# Nanobody variants against an AraC-type DNA-binding protein

The target was an AraC-type DNA-binding protein from Lewinellaceae, possibly a single domain of it.

Target sequence: MQEQTLYIDDMVCYRCILVVEQLLKEAGWKILEIELGYVRAIPPTANISLQGLSDGLRKVGLRLRQDGHNLITQVKGIIIEYVYDDLATMDIPLSEIIVREVEMSYSYVSRHFSSSEQRTIEEFYQLHRIERAKRLLFQTNTNIKSVAQRLKYKSPGHFSASFRKLTGETPSDFRAKGNYKPQPIDKL

Starting nanobody, numbered sequentially: QVQLQESGGGLVQPGGSLRLSCAASGSIFRINNAGWYRQTPGNQRELVATITKRGRTYYADSLKGRFTISRENAENTVYLQMNSLKPEDTAIYYCKYRITDPNELGYDYWGQGTQVTVSS

Backbone model:
Amino acid sequence: MQEQTLYIDDMVCYRCILVVEQLLKEAGWKILEIELGYVRAIPPTANISLQGLSDGLRKVGLRLRQDGHNLITQVKGIIIEYVYDDLATMDIPLSEIIVREVEMSYSYVSRHFSSSEQRTIEEFYQLHRIERAKRLLFQTNTNIKSVAQRLKYKSPGHFSASFRKLTGETPSDFRAKGNYKPQPIDKL
Amino acid sequence: QVQLQESGGGLVQPGGSLRLSCAASGSIFRINNAGWYRQTPGNQRELVATITKRGRTYYADSLKGRFTISRENAENTVYLQMNSLKPEDTAIYYCKYRITDPNELGYDYWGQGTQVTVSS
């Protein structure tokens, strides 16, 4: 059987990974990889219906993405993967990855994305980088410079400016408040 | 804590083939991506190929078609199959792993390098 990528909406924490893992194993899938927002797995049969999995996910407050692999969904998935799987460390630009995967020109993809999403690919990318930054700041004692470096900002100053622009506060003030409520990756 | 074991380099004639491997061991929580870089004397390290967790592969410019990167997740090993080798491919080849710890912090790990020499 050929592997599939399943996108799962409304995931807010890593505890959901355990639930998804159990549901897939009970349905006979061979899991290759599982992370917040997606799973790569081999189905037990070539023509398996996803309805049972979708129903099981809904019972635990999760949703299997049912709009298929349309261009916008595919591009969003690539951007999320790029941010959360550290693909920037591969020394290949996000734009090149997008073009390679969707097999359409970047100008076409960018225009279609902006028209459909009412925000640019760059804006969507920055929102996810900052959301990941919030998670790192909340979950760890890692200093601000290290967070900036690991998210591939040019400098701690650029990171802090971007963070303040998108959240209204500095990274240090955000961490000190300690009241972060994570948002599902798909609702950004 | 994370150790990388590179192998498969050596001396080969033009047109020949080599298969590099790089096994990661130790405290490995989650591998995000892995790849191969190469360095010639007097030059900076350059990307050869990368592979993601999902199995997507990307190659530097004109190397596509001669080199193939692959990954065996169950054994934490990445491979570079190098075919139709040319003298210009002579370099030290380094594997690289991007590994994330349980706190979502990512780190780069580099192999010590393996020499590939293509000579007439």
């Amino acid at each position: 059987m050929q592997e599939q990528t399943l996108y799962i909406d409304d995931m807010v924490c890593y505890r959901c990974i355990l639930v998804v893992e159990q549901l897939l194993k009970e349905a006979g899938w061979k899991i290759l990889e599982i992370e917040l927002g997606y799973v790569r797995a081999i189905p037990p049969t070539a023509n398996i219906s996803l309805q049972g999995l979708s129903d099981g996910l809904r019972k635990v407050g999760l949703r299997l993405r049912q709009d298929g692999h349309n261009l916008i969904t595919q591009v969003k998935g690539i951007i999320i993967e790029y941010v959360y799987d550290d693909l920037a460390t591969m020394d290949i630009p996000l734009s090149e990855i997008i073009v390679r995967e969707v097999e359409m020109s970047y100008s076409y993809v960018s225009r279609h994305f902006s028209s459909s999403e009412q925000r640019t690919i760059e804006e969507f990318y920055q929102l996810h980088r900052i959301e990941r930054a919030k998670r790192l700041l909340f979950q760890t004692n890692t200093n601000i410079k290290s967070v900036a470096q690991r998210l591939k900002y040019k400098s701690p100053g650029h990171f802090s400016a971007s963070f303040r622009k998108l959240t209204g506060e500095t990274p240090s003030d955000f961490r000190a408040k300690g009241n972060y409520k994570p948002q599902p990756i798909d609702k950004l | 804590q994370v150790q990388l074991q590179e192998s498969g380099g050596g001396l080969v004639q033009p047109g020949g083939s080599l298969r590099l491997s790089c096994a990661a061991s130790g405290s490995i929580f989650r591998i995000n991506n892995a790849g191969w870089y190469r360095q010639t004397p007097g030059n900076q390290r350059e990307l050869v190929a990368t592979i993601t967790k999902r199995g997507r592969t990307y190659y530097a410019d004109s190397l596509k078609g001669r080199f193939t990167i692959s990954r065996e997740n169950a054994e934490n090993t990445v491979y570079l199959q190098m075919n139709s080798l040319k003298p210009e491919d002579t370099a030290i080849y380094y594997c690289k792993y991007r590994i994330t710890d349980p706190n979502e912090l990512g780190y780069d790990y580099w192999g010590q390098g393996t020499q590939v020499t293509v000579s007439s």

All structures were modelled, and all effects on binding were predicted from them rather than measured.

## 1. Y107E

Nanobody residue Y107, in CDR3, lay against target R150. Its replacement by glutamate was strongly disfavored by the calculation, and no reliable binding mode emerged. Although glutamate can pair with arginine, the aromatic surface may have mattered more here.

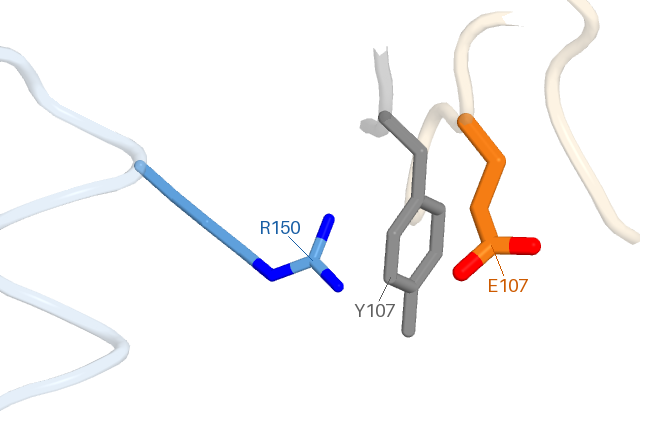
Y107E near target R150, with the old side chain gray, the new one orange and target residues blue. Each close-up shows one of several predicted models, with close polar atoms joined by dashes; some don't hold up in repeat predictions, and the text doesn't count them.

## 2. R30V and R54Q

R30 in CDR1 only grazed target Y14, E35 and Y84, while R54 in CDR2 grazed target Y7, E33 and E81. Predicted affinity decreased sharply, leaving no credible complex. Such light contacts hardly explained this, though removing two positive charges near acidic target residues may have contributed.

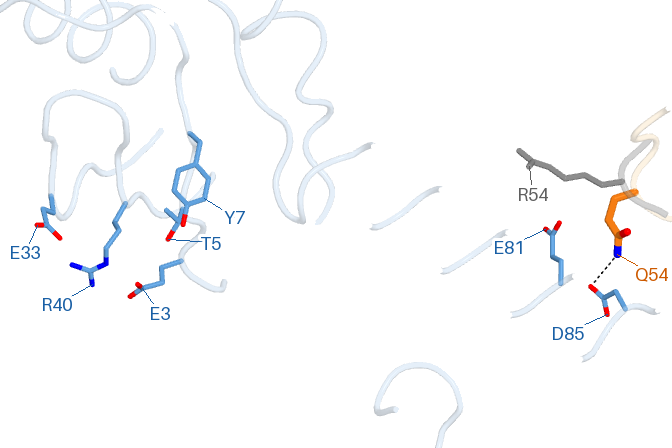
R54Q with target Y7, E33, E81 and D85.

## 3. T52L and E104V

T52 in CDR2 rested on target L87 and M90, and E104 in CDR3 on target Y14. Computed binding went down steeply, and the nanobody could not be placed with confidence. Leucine may have been too bulky, or valine too nonpolar, but their effects were not separated.

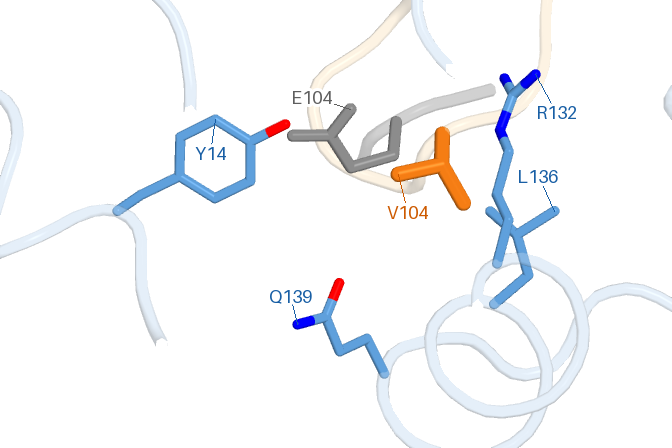
E104V overlaid on the incumbent's pose, with target Y14 and R132.

## 4. Y58F and L105P

Y58 in CDR2 covered target M90, I92, I97 and R100 and hydrogen-bonded to target E101. L105 in CDR3 contacted target T142 and R150. The pair was computed to be highly unfavorable and gave no dependable pose. Proline may have distorted CDR3, while phenylalanine lacked the hydrogen-bonding hydroxyl.

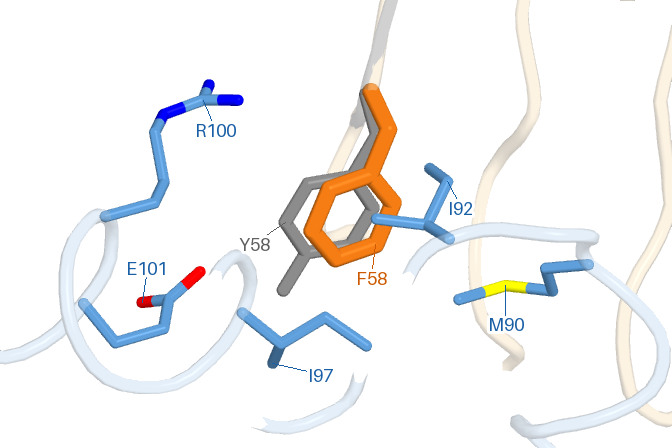
Y58F overlaid on the incumbent's pose, with target M90, I92, I97, R100 and E101.

## 5. T50V

T50 in CDR2 sat against target M90. Valine was favored by the calculation, and this variant became the incumbent. V50 retained the contact, and nanobody K96 also reached the methionine, although T52 lost touch with it. Exchanging a hydroxyl for a methyl at nearly constant size probably suited this nonpolar neighbor.

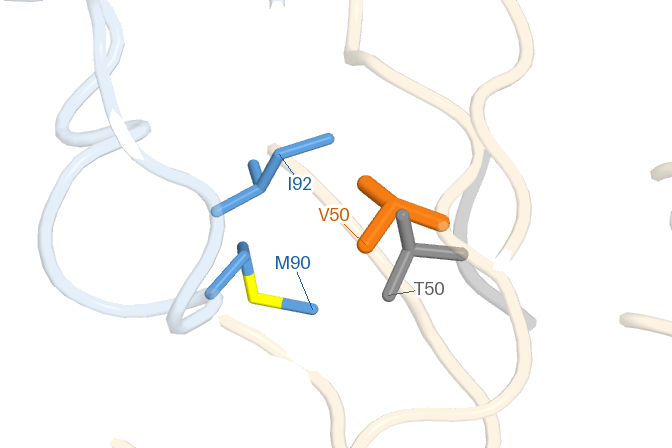
T50V with target M90 and I92.

## 6. T52V

In the incumbent, T52 contacted target L87. Predicted affinity decreased greatly with valine. V52 still touched L87, but the hydrogen bond from N32 and the salt bridge from K53, both to target D85, disappeared, as did the bond from Y58 to target E101. The cost seemed to lie in this rearrangement of neighbors.

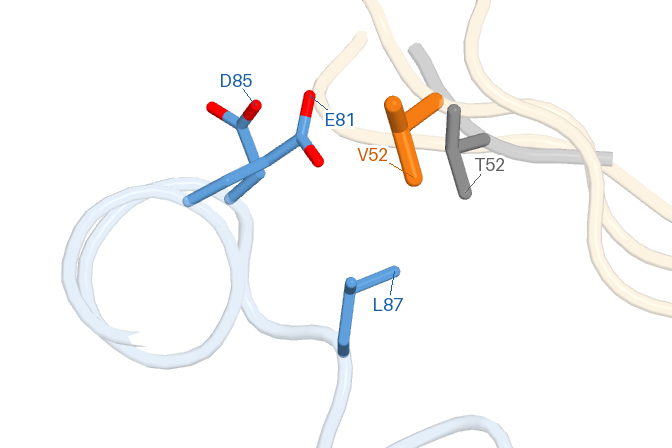
T52V with target E81, D85 and L87.

## 7. N32K and G35I

In CDR1, N32 lay against target D85 and hydrogen-bonded to its backbone, while G35 scarcely reached target M90. Computed binding went down. K32 formed a salt bridge with D85 and bonded to the target Y84 backbone, and I35 met M90. However, nanobody Y37 and K96 lost their contacts with M90, suggesting crowding around it.

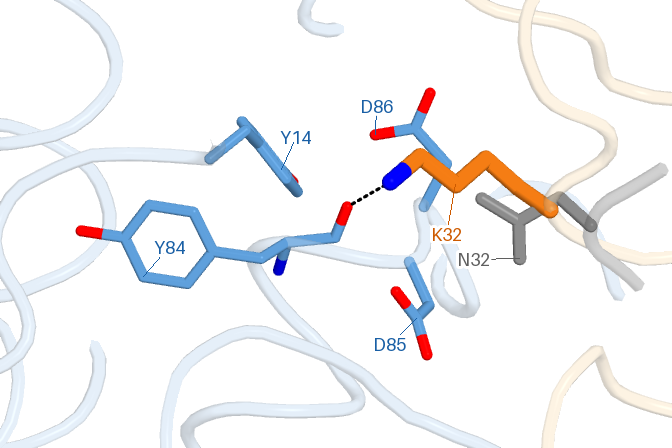
N32K with target Y84, D85 and D86.

## 8. R30H and R54V

R30 had no persistent target contact, whereas R54 now lay on target E81 and formed a salt bridge with target D85. The variant was disfavored by the calculation. H30 remained unengaged and V54 only brushed E81, making the lost charge pair the likelier cause.

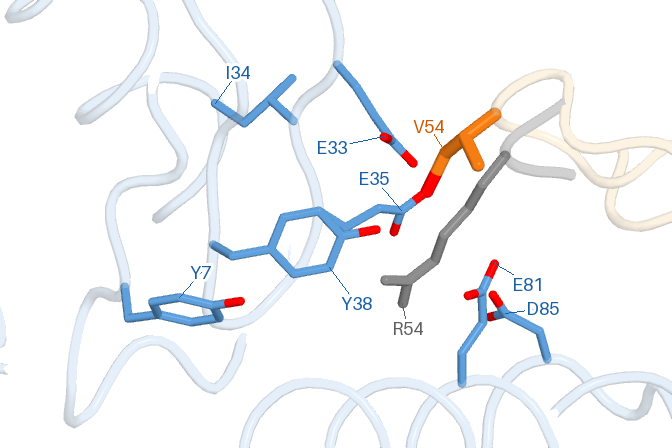
R54V with target E81 and D85.

## 9. G35P and Y107M

G35 was marginally in contact with target M90, and Y107 lay against target R150. Predicted affinity decreased substantially. P35 reached M90, but Y37 and K96 again lost their contacts with it, and M107 hardly met R150. Nanobody R98 also came close to the like-charged R150. Backbone strain from proline and loss of the aromatic ring were both plausible causes.

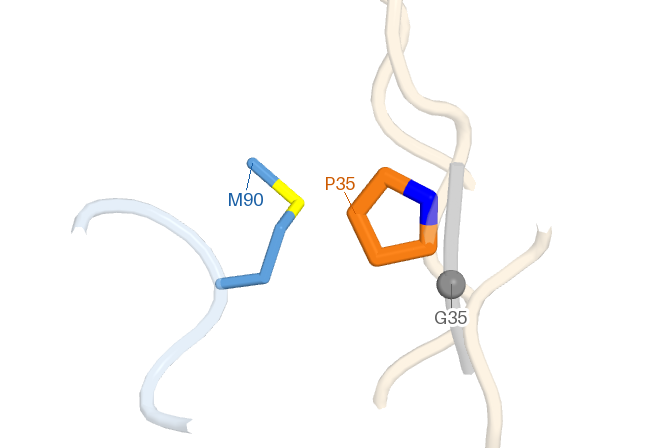
G35P with target M90.

## 10. N33Y and T52V

N33 in CDR1 touched target M90 and hydrogen-bonded to the target D85 backbone, while T52 contacted target L87. The combination was computed to be favorable and became the incumbent, retaining V50. Y33 spread across target L87, T89 and M90, bonding to the T89 side chain and the backbones of T89 and M90. V52 contacted both L87 and M90. Since T52V alone had fared poorly in variant 6, tyrosine evidently made the difference, probably by combining broad packing with polar anchoring.

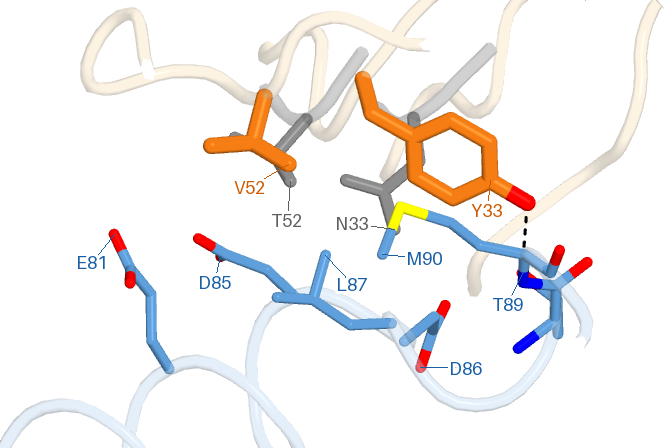
N33Y and T52V with target L87, T89 and M90.

## 11. Y33H and Y107E

Y33 held its network with target L87, T89 and M90, while Y107 now only skimmed target R150. Computed binding went down. H33 kept the packing and the T89 side-chain bond, but exchanged the two backbone bonds for one to target D86. E107 gained no salt bridge. The shorter ring probably anchored less well, though glutamate may have shared the cost.

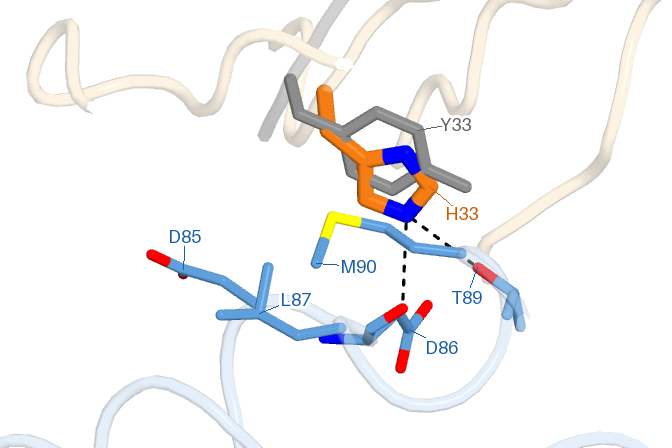
Y33H with target D86, L87, T89 and M90.

## 12. V50W and N103I

V50 contacted target M90, and N103 in CDR3 lightly touched target Q139 and T140. These replacements were computed to be unfavorable. I103 remained peripheral. W50 reached target I92 and bonded to the M90 backbone, while framework Y37 lost its own bond there and gained one to target D91. The large indole may therefore have displaced a useful interaction.

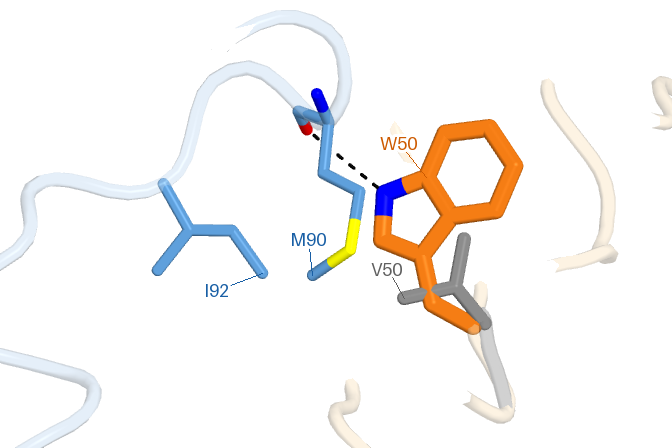
V50W with target M90 and I92, the incumbent overlaid on the new pose.

## 13. Y58F

Y58 covered target M90, I92 and I97 and hydrogen-bonded to target E101. Predicted affinity was essentially unchanged, and the incumbent was kept. F58 preserved the packing without the bond, suggesting that the ring mattered more than the hydroxyl. This also pointed to L105P as the main liability in variant 4, albeit on a different background.

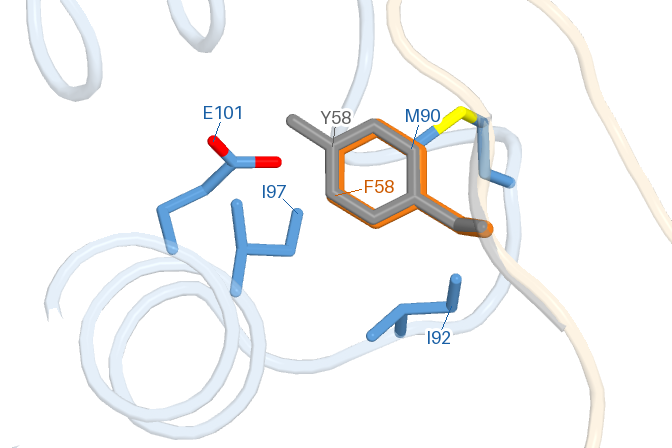
Y58F with target M90, I92, I97 and E101, the incumbent overlaid on the new pose.

## 14. N32D and G106V

N32 hydrogen-bonded to the target D85 backbone, and the backbone of G106 in CDR3 bonded to target R150. The calculation strongly disfavored the pair, yielding no trustworthy complex. Aspartate may have been repelled by target D85 and D86, and valine may have prevented a loop shape accessible to glycine.

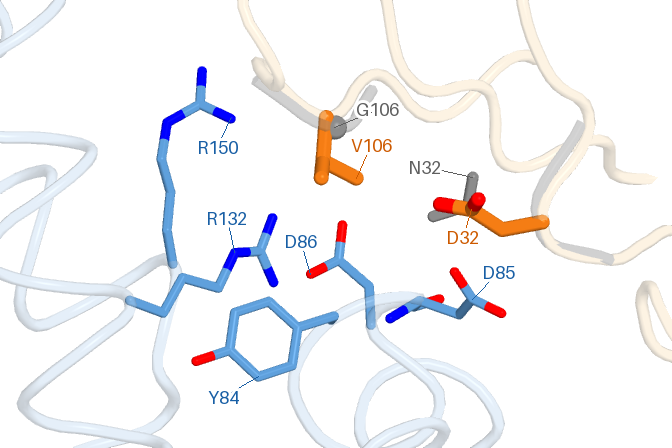
N32D and G106V overlaid on the incumbent's pose, with target D85, D86 and R150.

## 15. Y33L and L105V

Y33 engaged target L87, T89 and M90, and L105 rested on target T140 and R150. Computed binding went down markedly. L33 touched only M90 and made no hydrogen bonds, V105 barely reached R150, and K53 lost its salt bridge to target D85. Both smaller side chains apparently left their sites underfilled.

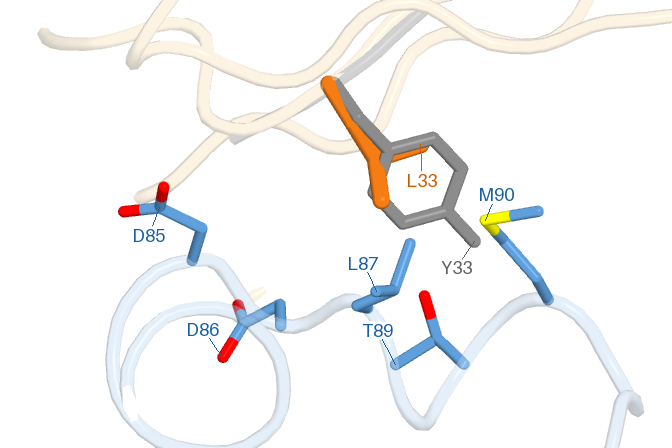
Y33L with target L87, T89 and M90, the incumbent overlaid on the new pose.

## 16. Y58H and L105Y

Y58 contacted target M90, I92, I97 and E101, and L105 contacted target T140 and R150. Predicted affinity decreased. H58 kept the nonpolar contacts but lost the E101 bond, which had seemed dispensable in variant 13. Y105 moved to target T142, and the backbone bonds from E104 to target R132 and from G106 to R150 gave way to one from E104 to R150. A rearranged CDR3 or the more polar ring at 58 could have been responsible.

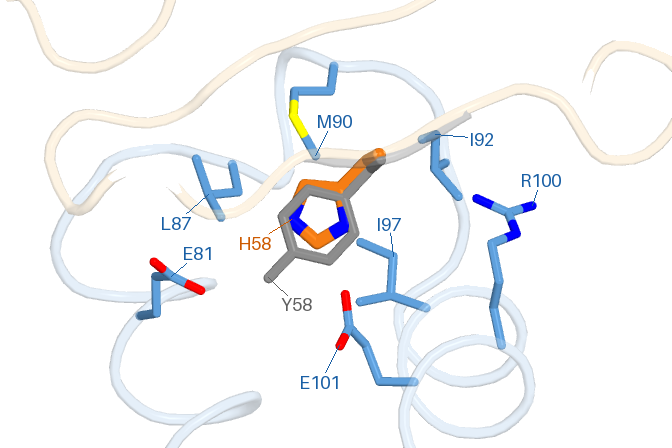
Y58H with target M90, I92, I97 and E101, the incumbent overlaid on the new pose.

## 17. Y33W and L105T

Y33 bonded to the backbones of target T89 and M90, while L105 lay on target T140 and R150. The variant was computed to be unfavorable. W33 preserved the packing but, like histidine, traded those bonds for one to target D86, and T105 made little contact. The pose shifted, bringing nanobody R30 near target R132 and R150, so repulsion may have compounded the poorer fit.

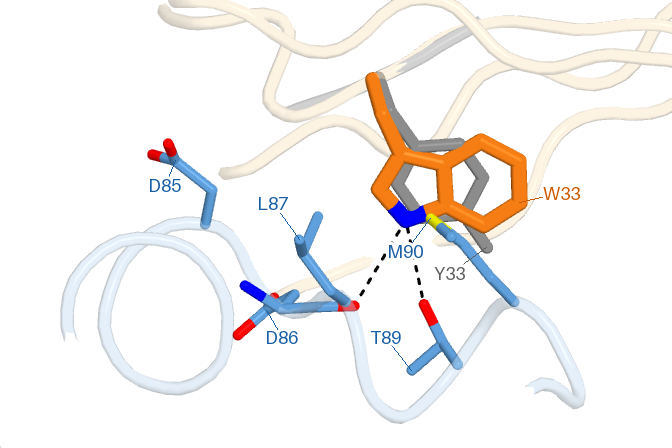
Y33W with target D86, L87, T89 and M90, the incumbent overlaid on the new pose.

## 18. R30E and R98H

R30 grazed target Y84 and D85. R98 in CDR3 lay on target D86 and T89 and formed a salt bridge with D86, but was also near the positive target R150. Computed binding went up, and both replacements were carried forward. H98 kept the packing and hydrogen-bonded to D86 without the like-charge encounter, while E30 made no lasting contact. Relief of repulsion was a plausible explanation, although neither replacement was tested alone.

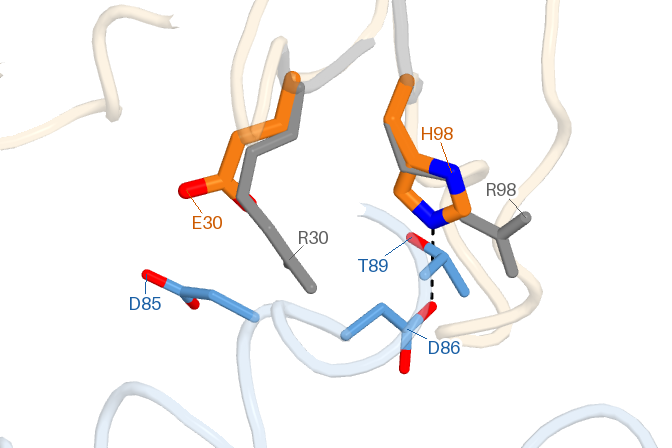
R98H and R30E with target D85, D86 and T89, the incumbent overlaid on the new pose.

## Resulting design and target preferences

Variant 18 was the best overall, combining R30E, N33Y, T50V, T52V and R98H. Its interface was modelled with confidence, and its predicted affinity was far above that of the starting nanobody.

Final sequence: QVQLQESGGGLVQPGGSLRLSCAASGSIFEINYAGWYRQTPGNQRELVAVIVKRGRTYYADSLKGRFTISRENAENTVYLQMNSLKPEDTAIYYCKYHITDPNELGYDYWGQGTQVTVSS

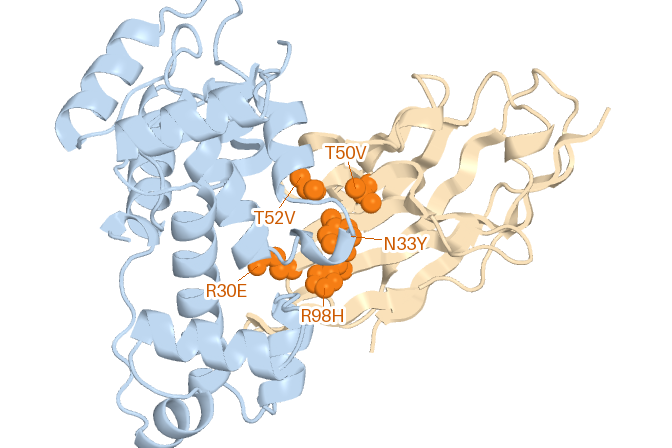
The final complex, with the target pale blue, the nanobody pale orange and side chains differing from the start as orange spheres.

The predictions favored a nonpolar cluster around target L87, M90, I92 and I97. Its best partners were a compact valine at nanobody position 50, tyrosine or phenylalanine at 58, and tyrosine at 33, which also bonded to the target T89 and M90 backbones. Valine at 52 was accepted only alongside Y33.

Around this core, the predictions favored N32 and basic residues at 53, 54 and 56 facing acidic target E81, D85 and E101. Between target D86 and R150, a typically neutral hydrogen-bonding histidine at 98, introduced with E30, appeared preferable to arginine. L105 and G106 held CDR3 against target T140 and R150.

The calculation disfavored every variant that filled position 35, enlarged 50 to tryptophan, introduced proline, or replaced N32, Y33, R54, L105, G106 or Y107. Most of these carried paired replacements, so the individual cautions remained tentative.